User: The target is protein FAM72 from Rhizopus. Where does my 89-residue minibinder sit on it?

Target: MSAPFYLADIGEVIMEWHRVNDRGGVGQRPVYRVECGDCSTVLSDRCMRAALLSDKKTVIYSTDMQPTTVGYIYGDYSAPCCGCRLRDIACITCGKELGYNITFPCTECLSSENNSHYWMFRECNVTSKQILFEGNIKYY

Starting binder: MRRRRRRWNSEDRRFFSHPPFIIFFNSKEELLDLLEYVLERVREEPDPEQREALIEAIEELFGFIAEKFFGEEAKEELREIIERFRRRQ

In silico complex, binder last:
């Protein structure tokens, strides 16, 4: 068997592990406040920090609540590997490109665990701070 | 759109199910538990060259996650676990 097949299998093993260890959203996940990297406009105070499994290993801040301080830019486009429709987003204050929104999830993505997080900020475009509640880690 | 199963290579790793493919971690311990789980699947590969290629890919990916999420100490712990795994093959 070739190494490319095994790399794809690693991703599938990780997703299987997540499904097996799902205890009704087990995982108190730290919550982050995220601000525009150029102008510090608050984008969200309800983000999870996550990694994408891409060639460049990208860190994303994701949220399930539509931010009020972003706007769509450019036209929509298709995700490279599935039927999801995407649209890029920018800061409404200064216009900095921030990330993207999944405007229409495909059937395959809807059937998998994603915590309904459709709003994504790329780490390189924002600043973040972990939120504490009364000095303790705040969880989702 | 229907995705056909095919062999993957290093240039194809930009896609792993659907956008975004996201991994959430609550703690360093969770990351290290996942590492052990993945390594046990590598042990099932009979071809030693393929096992080493998988270990290298795992070390690269998990090393990035460990450093970015939990710092250099976590990356060193990850390296030690992987070295122990290599010695026991």
């Amino acid at each position: 068997m070739s190494a490319p097949f095994y790399l794809a299998d690693i991703g599938e093993v990780i997703m299987e592990w997540h499904r097996v260890n799902d205890r009704g959203g087990v995982g108190q996940r730290p919550v982050y406040r995220v601000e525009c990297g150029d102008c510090s406009t608050v984008l969200s105070d309800r983000c999870m920090r996550a990694a994408l499994l891409s060639d460049k290993k990208t860190v994303i801040y994701s949220t399930d609540m539509q931010p009020t301080t972003v706007g769509y830019i450019y036209g929509d486009y298709s995700a490279p590997c599935c039927g999801c429709r995407l649209r890029d987003i920018a800061c409404i204050t200064c216009g900095k490109e921030l990330g993207y929104n999944i405007t229409f999830p495909c059937t395959e993505c809807l059937s998998s665990e994603n915590n309904s997080h459709y709003w994504m900020f790329r780490e390189c475009n924002v600043t973040s701070k972990q939120i504490l509640f009364e000095g303790n880690i705040k969880y989702y | 759109m229907r995705r056909r199963r095919r062999r993957w290579n290093s240039e194809d790793r930009r896609f792993f199910s659907h956008p975004p493919f996201i991994i959430f971690f609550n703690s360093k311990e969770e990351l290290l538990d996942l590492l052990e789980y993945v390594l046990e699947r590598v042990r099932e590969e009979p071809d030693p060259e393929q096992r080493e290629a998988l270990i290298e890919a795992i070390e690269e990916l998990f090393g990035f996650i460990a450093e970015k999420f939990f710092g250099e100490e976590a990356k060193e712990e990850l390296r030690e676990i992987i070295e122990r795994f290599r010695r026991r093959q």

Model: Its helices and long loop cover a target helix bearing Ile10, Val13, Ile14 and Trp17, and a strand around Ala51. All structures and binding outcomes here are computed predictions, not measurements. Replaced residues are always the binder's, and their contact partners the target's. Only improvements are carried forward.

User: Would you keep or drop Met1→Arg + Phe16→Tyr? In the loop, Met1 has no steady partner and Phe16 touches Leu53.

Model: Either way; predicted binding barely shifts. The pose moves and neither new residue holds a contact, suggesting Phe16's was dispensable.

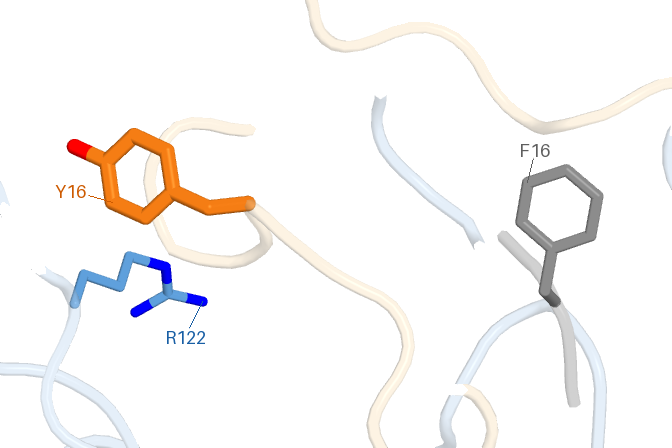
Phe16→Tyr near target Arg122, the old binder overlaid on the new pose, with the old side chain gray, the new orange and target residues blue. In every panel, a dashed line is a polar contact in that particular model; some don't hold up in repeat predictions, and the text doesn't count them.

User: What's your estimate for Arg3→Met + Asn26→Ser + Phe62→Val? Loop residues Arg3 and Asn26 touch Cys81 and Gln28/Arg29 respectively; Phe62, in helix 2, meets Ile14.

Model: Binding is preserved, by this estimate. Met3 and Val62 lose contact, while Ser26 hydrogen-bonds to Arg29 in a shifted pose, perhaps compensating.

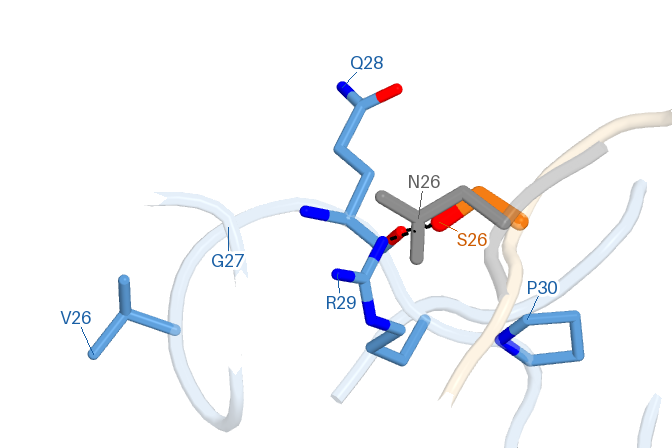
Asn26→Ser beside target Gln28 and Arg29.

User: Trp8→Ile + Leu54→Ile: good idea or bad? Trp8, in the loop, rests on Ala8; Leu54, in helix 2, on Ile10.

Model: Neither, really. Modelled binding holds steady. Ile8 moves to Leu7 and Ile54 retains Ile10, apparently trading similar hydrophobic contacts.

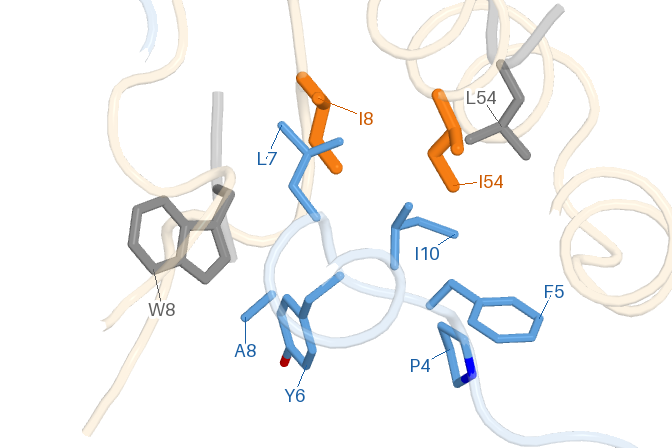
Trp8→Ile + Leu54→Ile with target Leu7, Ala8 and Ile10.

User: Keep or drop Trp8→Phe + Phe24→Tyr + Gln50→Met? Trp8 touches Ala8, loop residue Phe24 lies against Arg29, Met48 and Ala50, and helix 2's Gln50 grazes Tyr6.

Model: Either way; computed binding is similar. Tyr24 adds a hydrogen bond to Ser62, Phe8 meets Pro80 and Met50 meets Tyr6. The pose shifts and binder Leu61 leaves Leu53, possibly offsetting those gains.

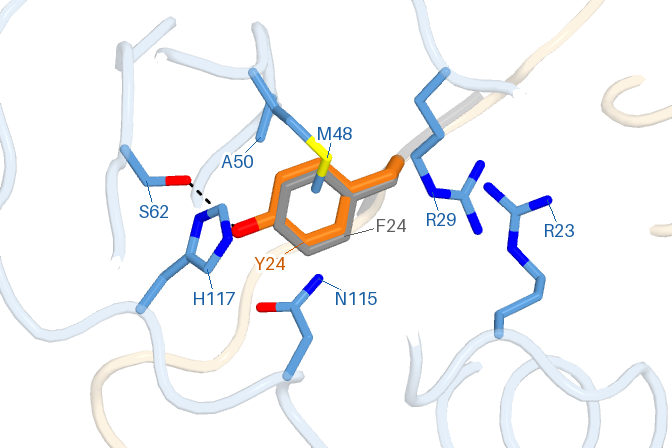
Phe24→Tyr among target Arg29, Met48 and Ser62.

User: Does Glu60→Asp strengthen, weaken or preserve binding? Glu60, in helix 2, forms a salt bridge with Lys57.

Model: Preserves it, by this estimate. The shorter acid keeps the bridge, which probably suffices.

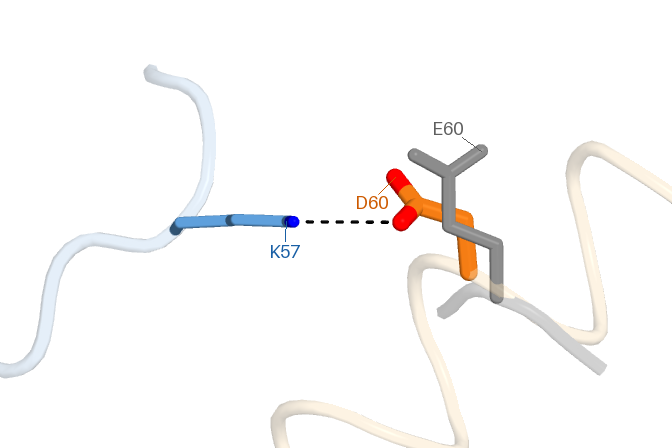
Glu60→Asp beside target Lys57.

User: Is Pro20→Gly + Phe21→Arg a good idea? In the loop, Pro20 brushes Leu52, and Phe21 contacts Gly11 and Leu53.

Model: Good idea; predicted affinity rises sharply, making this mutant the running best. In a shifted pose, Gly20's backbone hydrogen-bonds to Asn114. Arg21 forms a salt bridge with Glu12, touches Met15 and pairs backbones with Leu53. Glycine's flexibility may let the loop settle, but neither replacement is isolated.

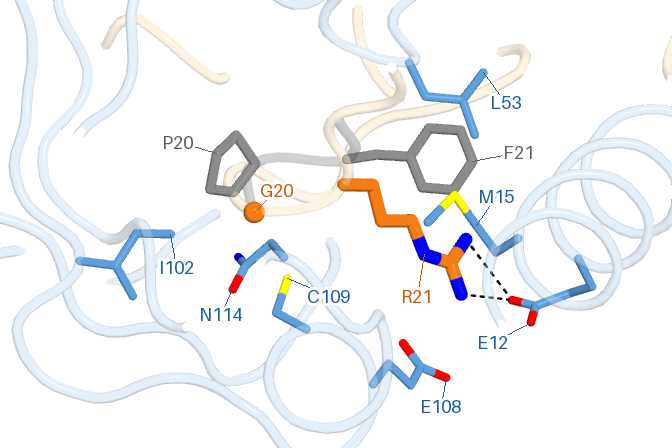
Pro20→Gly + Phe21→Arg with target Glu12, Leu53 and Asn114.

User: Would you keep Phe24→Met? Phe24 now touches only Arg29.

Model: Either way; expected binding hardly moves. Methionine also leans on Arg29, seemingly doing the same job.

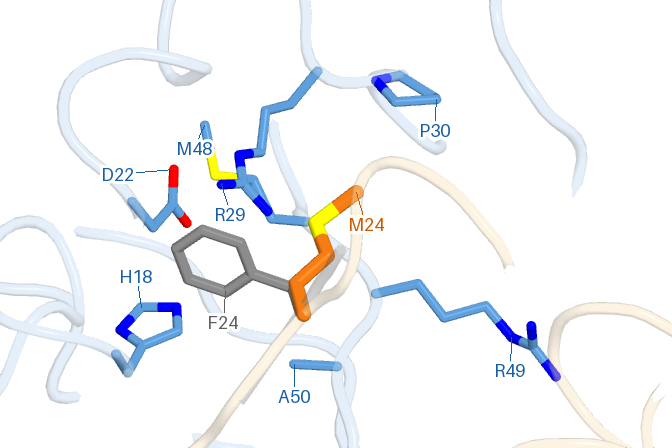
Phe24→Met near target Arg29 and Met48.

User: Your estimate for Phe25→Trp? This loop residue skims Trp17 and Arg29.

Model: Predicted binding is preserved. Trp25 reaches Ala50 and Ala51, but binder Phe15 loses Ile10 and binder Phe62 loses Ile14, perhaps cancelling the benefit.

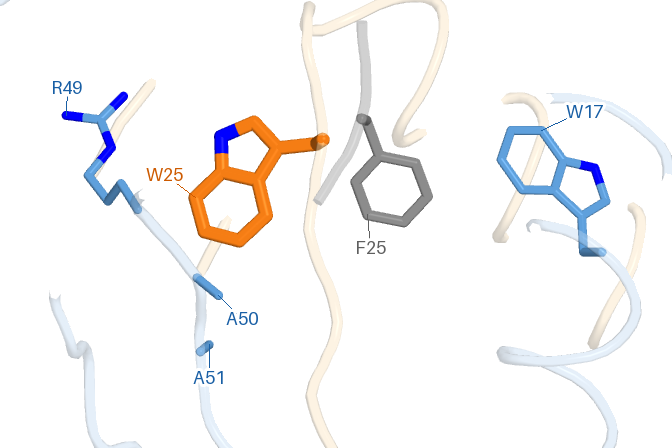
Phe25→Trp near target Trp17, Ala50 and Ala51.

User: Glu30→Ile: good or bad? Glu30, in helix 1, only grazes Trp17.

Model: Bad idea; predicted binding drops steeply. No reliable pose emerges, so contacts cannot explain it. This position may need a polar or charged side chain.

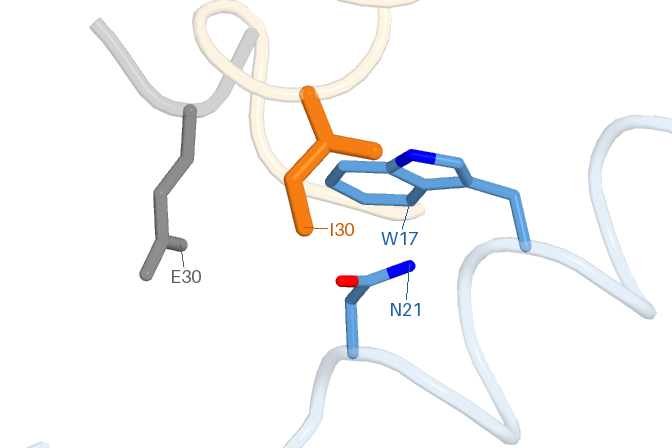
Glu30→Ile overlaid on the earlier design's pose, near target Trp17 and Asn21.

User: Keep or drop Arg21→Met + Asp33→Met + Val42→Ile? Arg21 engages Glu12, Met15 and Leu53; in helix 1, Asp33 brushes Trp17 and Val42 brushes Ile10.

Model: Drop it; modelled binding suffers. Met21 keeps the backbone pairing but loses the salt bridge, a plausible but unisolated cause. Met33 remains peripheral, and Ile42 settles against Ile10.

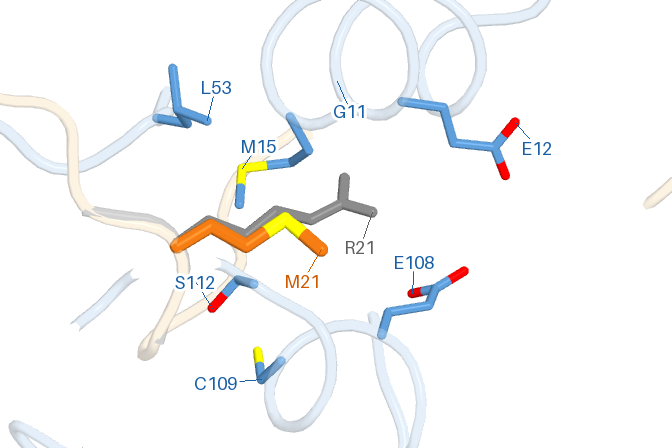
Arg21→Met with target Glu12, Leu53 and Glu108.

User: How do you estimate Phe24→Tyr alone? Phe24 still touches just Arg29.

Model: It strengthens binding, by this estimate, and becomes the running best. Tyr24 adds Met48, Arg49 and Ala50, and hydrogen-bonds to Ser62 and Asn114's backbone. Its hydroxyl likely anchors the ring. The earlier tie involved different companion replacements and lacked the Asn114 bond, so context seems to matter.

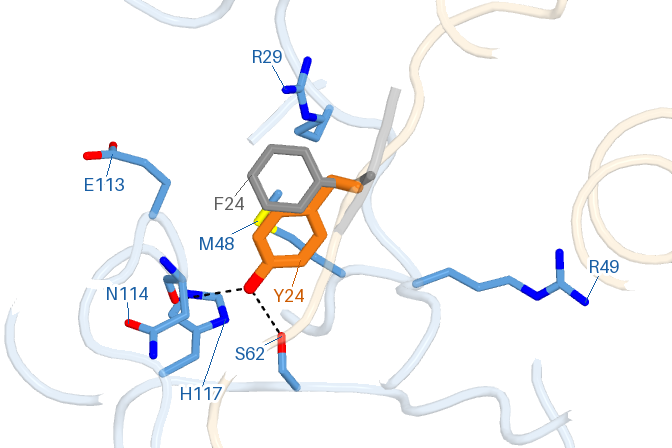
Phe24→Tyr among target Met48, Ser62 and Asn114.

User: Is Asn26→Asp good or bad? Asn26 rests against Arg29.

Model: Neither; computed binding holds steady. Asp26 touches Arg29 without forming a salt bridge, so its charge apparently adds little.

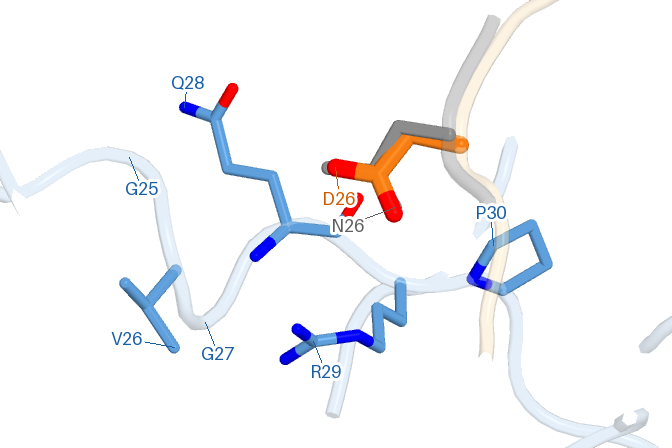
Asn26→Asp beside target Arg29 and Pro30.

User: Would you keep Phe25→Ala + Asn26→Asp + Ile58→Leu? Phe25 now lacks a steady partner, Asn26 touches Arg29, and helix 2's Ile58 touches Ile10.

Model: Keep it; predicted binding improves, giving a new running best. Asp26 now forms a salt bridge with Arg29 and reaches Pro30, Ala25 grazes Arg29 and Arg49, and Leu58 retains Ile10. Removing the ring may help aspartate approach, though the credit belongs to the combination.

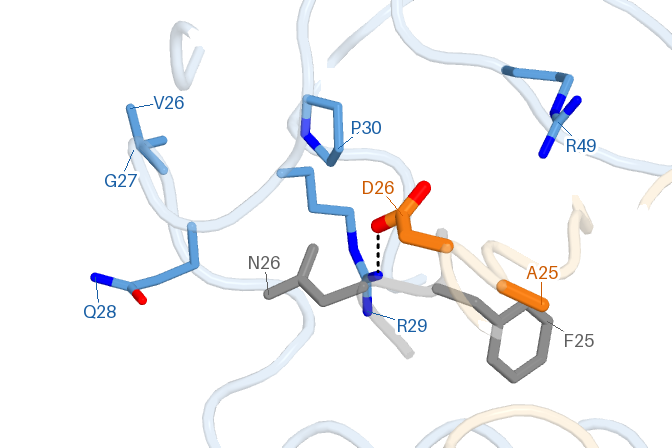
Phe25→Ala + Asn26→Asp with target Arg29, Pro30 and Arg49.

User: What do you expect from Gln50→Trp + Ile65→Lys? In helix 2, Gln50 skims Phe5 and Tyr6, and Ile65 sits on Ala51.

Model: Binding weakens greatly, by this estimate. Trp50 hydrogen-bonds to Phe5's backbone; Lys65, still on Ala51, bonds to those of Leu52 and Lys56. Burying a charge may cost more than these bonds repay, though tryptophan could also contribute.

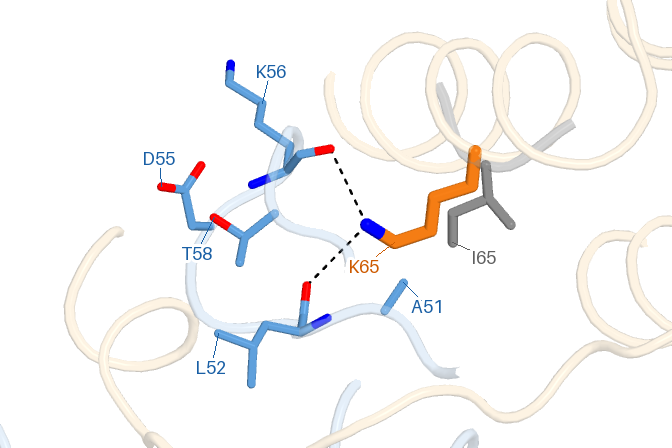
Ile65→Lys near target Ala51, Leu52 and Lys56.

User: Asn9→Asp + Arg21→Phe + Glu45→Val: good idea or bad? All lie in loops. Asn9 has no stable contact, Arg21 touches Gly11 and Leu53, and Glu45 brushes Phe5.

Model: Bad idea; expected binding falls sharply. Asp9 stays free, Val45 meets Phe5, and Phe21 keeps only the backbone pairing with Leu53. The pose shifts, and binder Pro19 loses Ala79, Cys84 and Leu86, suggesting an unseated loop.

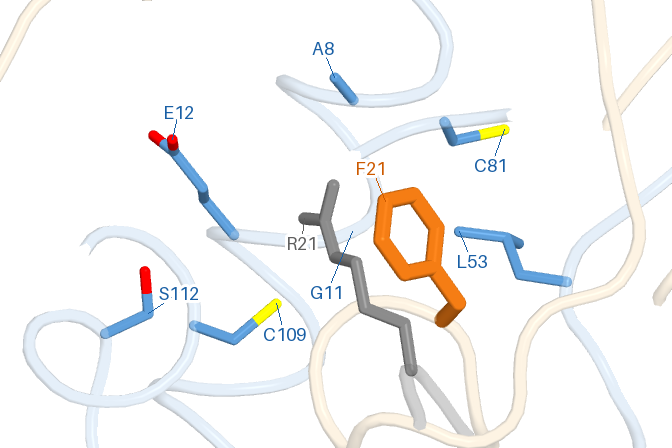
Arg21→Phe near target Gly11, Glu12 and Leu53.

User: Keep or drop Glu45→Val + Glu60→Asp + Phe64→Ser? Glu45 brushes Phe5, Glu60 now has no steady partner, and helix 2's Phe64 covers Lys57 and Val59.

Model: Drop it; predicted binding suffers badly. Val45 meets Phe5 and Asp60 forms a salt bridge with Lys56, but Ser64 merely grazes Lys56. Losing the aromatic cover is a likely cause.

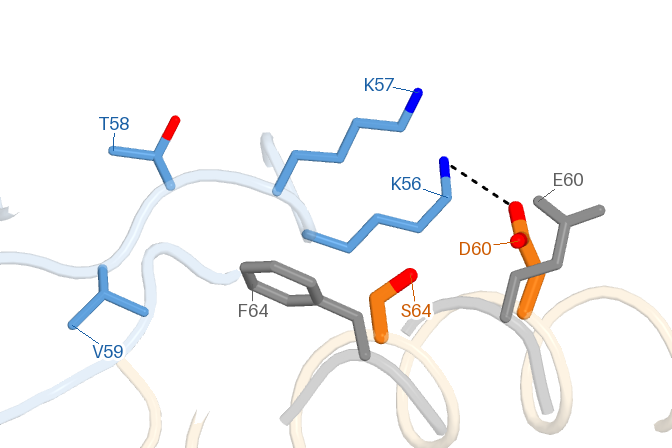
Glu60→Asp + Phe64→Ser with target Lys56, Lys57 and Val59.

User: Your estimate for Tyr37→Phe + Phe64→Ser? Tyr37, in helix 1, lies on Val13 and Trp17 and hydrogen-bonds to Glu16; Phe64 covers Lys57 and Val59.

Model: Computed binding weakens greatly. Phe37 keeps the packing without the hydrogen bond, and Ser64 loses Val59. Both mutants carrying Ser64 fare poorly, which implicates it without isolating it.

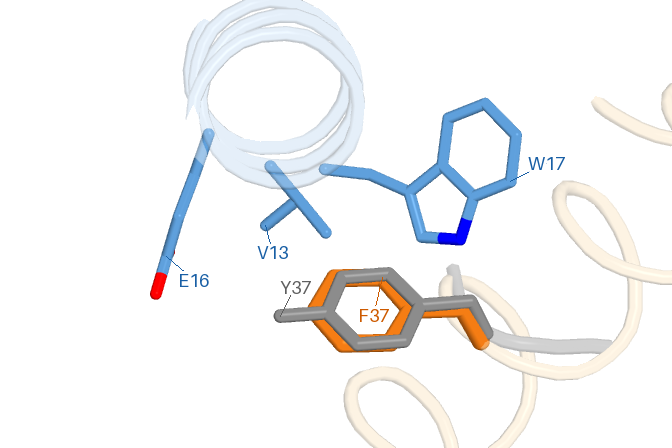
Tyr37→Phe beside target Val13, Glu16 and Trp17.

User: Which design is best overall?

Model: The one carrying Pro20→Gly + Phe21→Arg + Phe24→Tyr + Phe25→Ala + Asn26→Asp + Ile58→Leu. It is predicted to bind far better than the start, with a confidently modelled interface.

Final binder: MRRRRRRWNSEDRRFFSHPGRIIYADSKEELLDLLEYVLERVREEPDPEQREALIEALEELFGFIAEKFFGEEAKEELREIIERFRRRQ

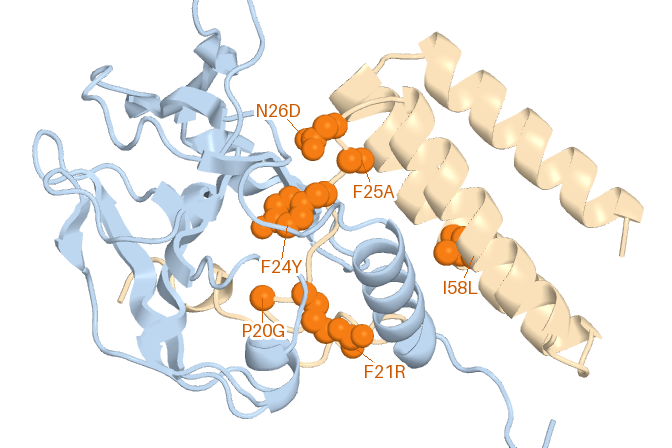
The final complex, target pale blue and binder pale orange, with side chains that differ from the start as orange spheres.

User: What does this target want from a binder?

Model: The predictions favor a loop whose Arg21 and Ile23 pair backbones with target Leu53 and Ala51, with flexible Gly20 alongside and Pro19 tucked against target Leu86. Binder Tyr24, a ring able to hydrogen-bond to target Asn114, is the only isolated gain. Small Ala25 and acidic Asp26, near target Arg29, help in combination with binder Leu58.

On the binder's helices, they favor hydrophobic side chains: Leu34, Tyr37, Leu54 and Leu58 along the target helix, and Phe64, Ile65 and Phe69 over target Ala50, Ala51 and Val59.

They disfavor isoleucine at binder position 30 and, judging from combined replacements, methionine or phenylalanine at 21, serine at 64 and lysine at 65. Extra contacts alone often leave predicted binding unchanged.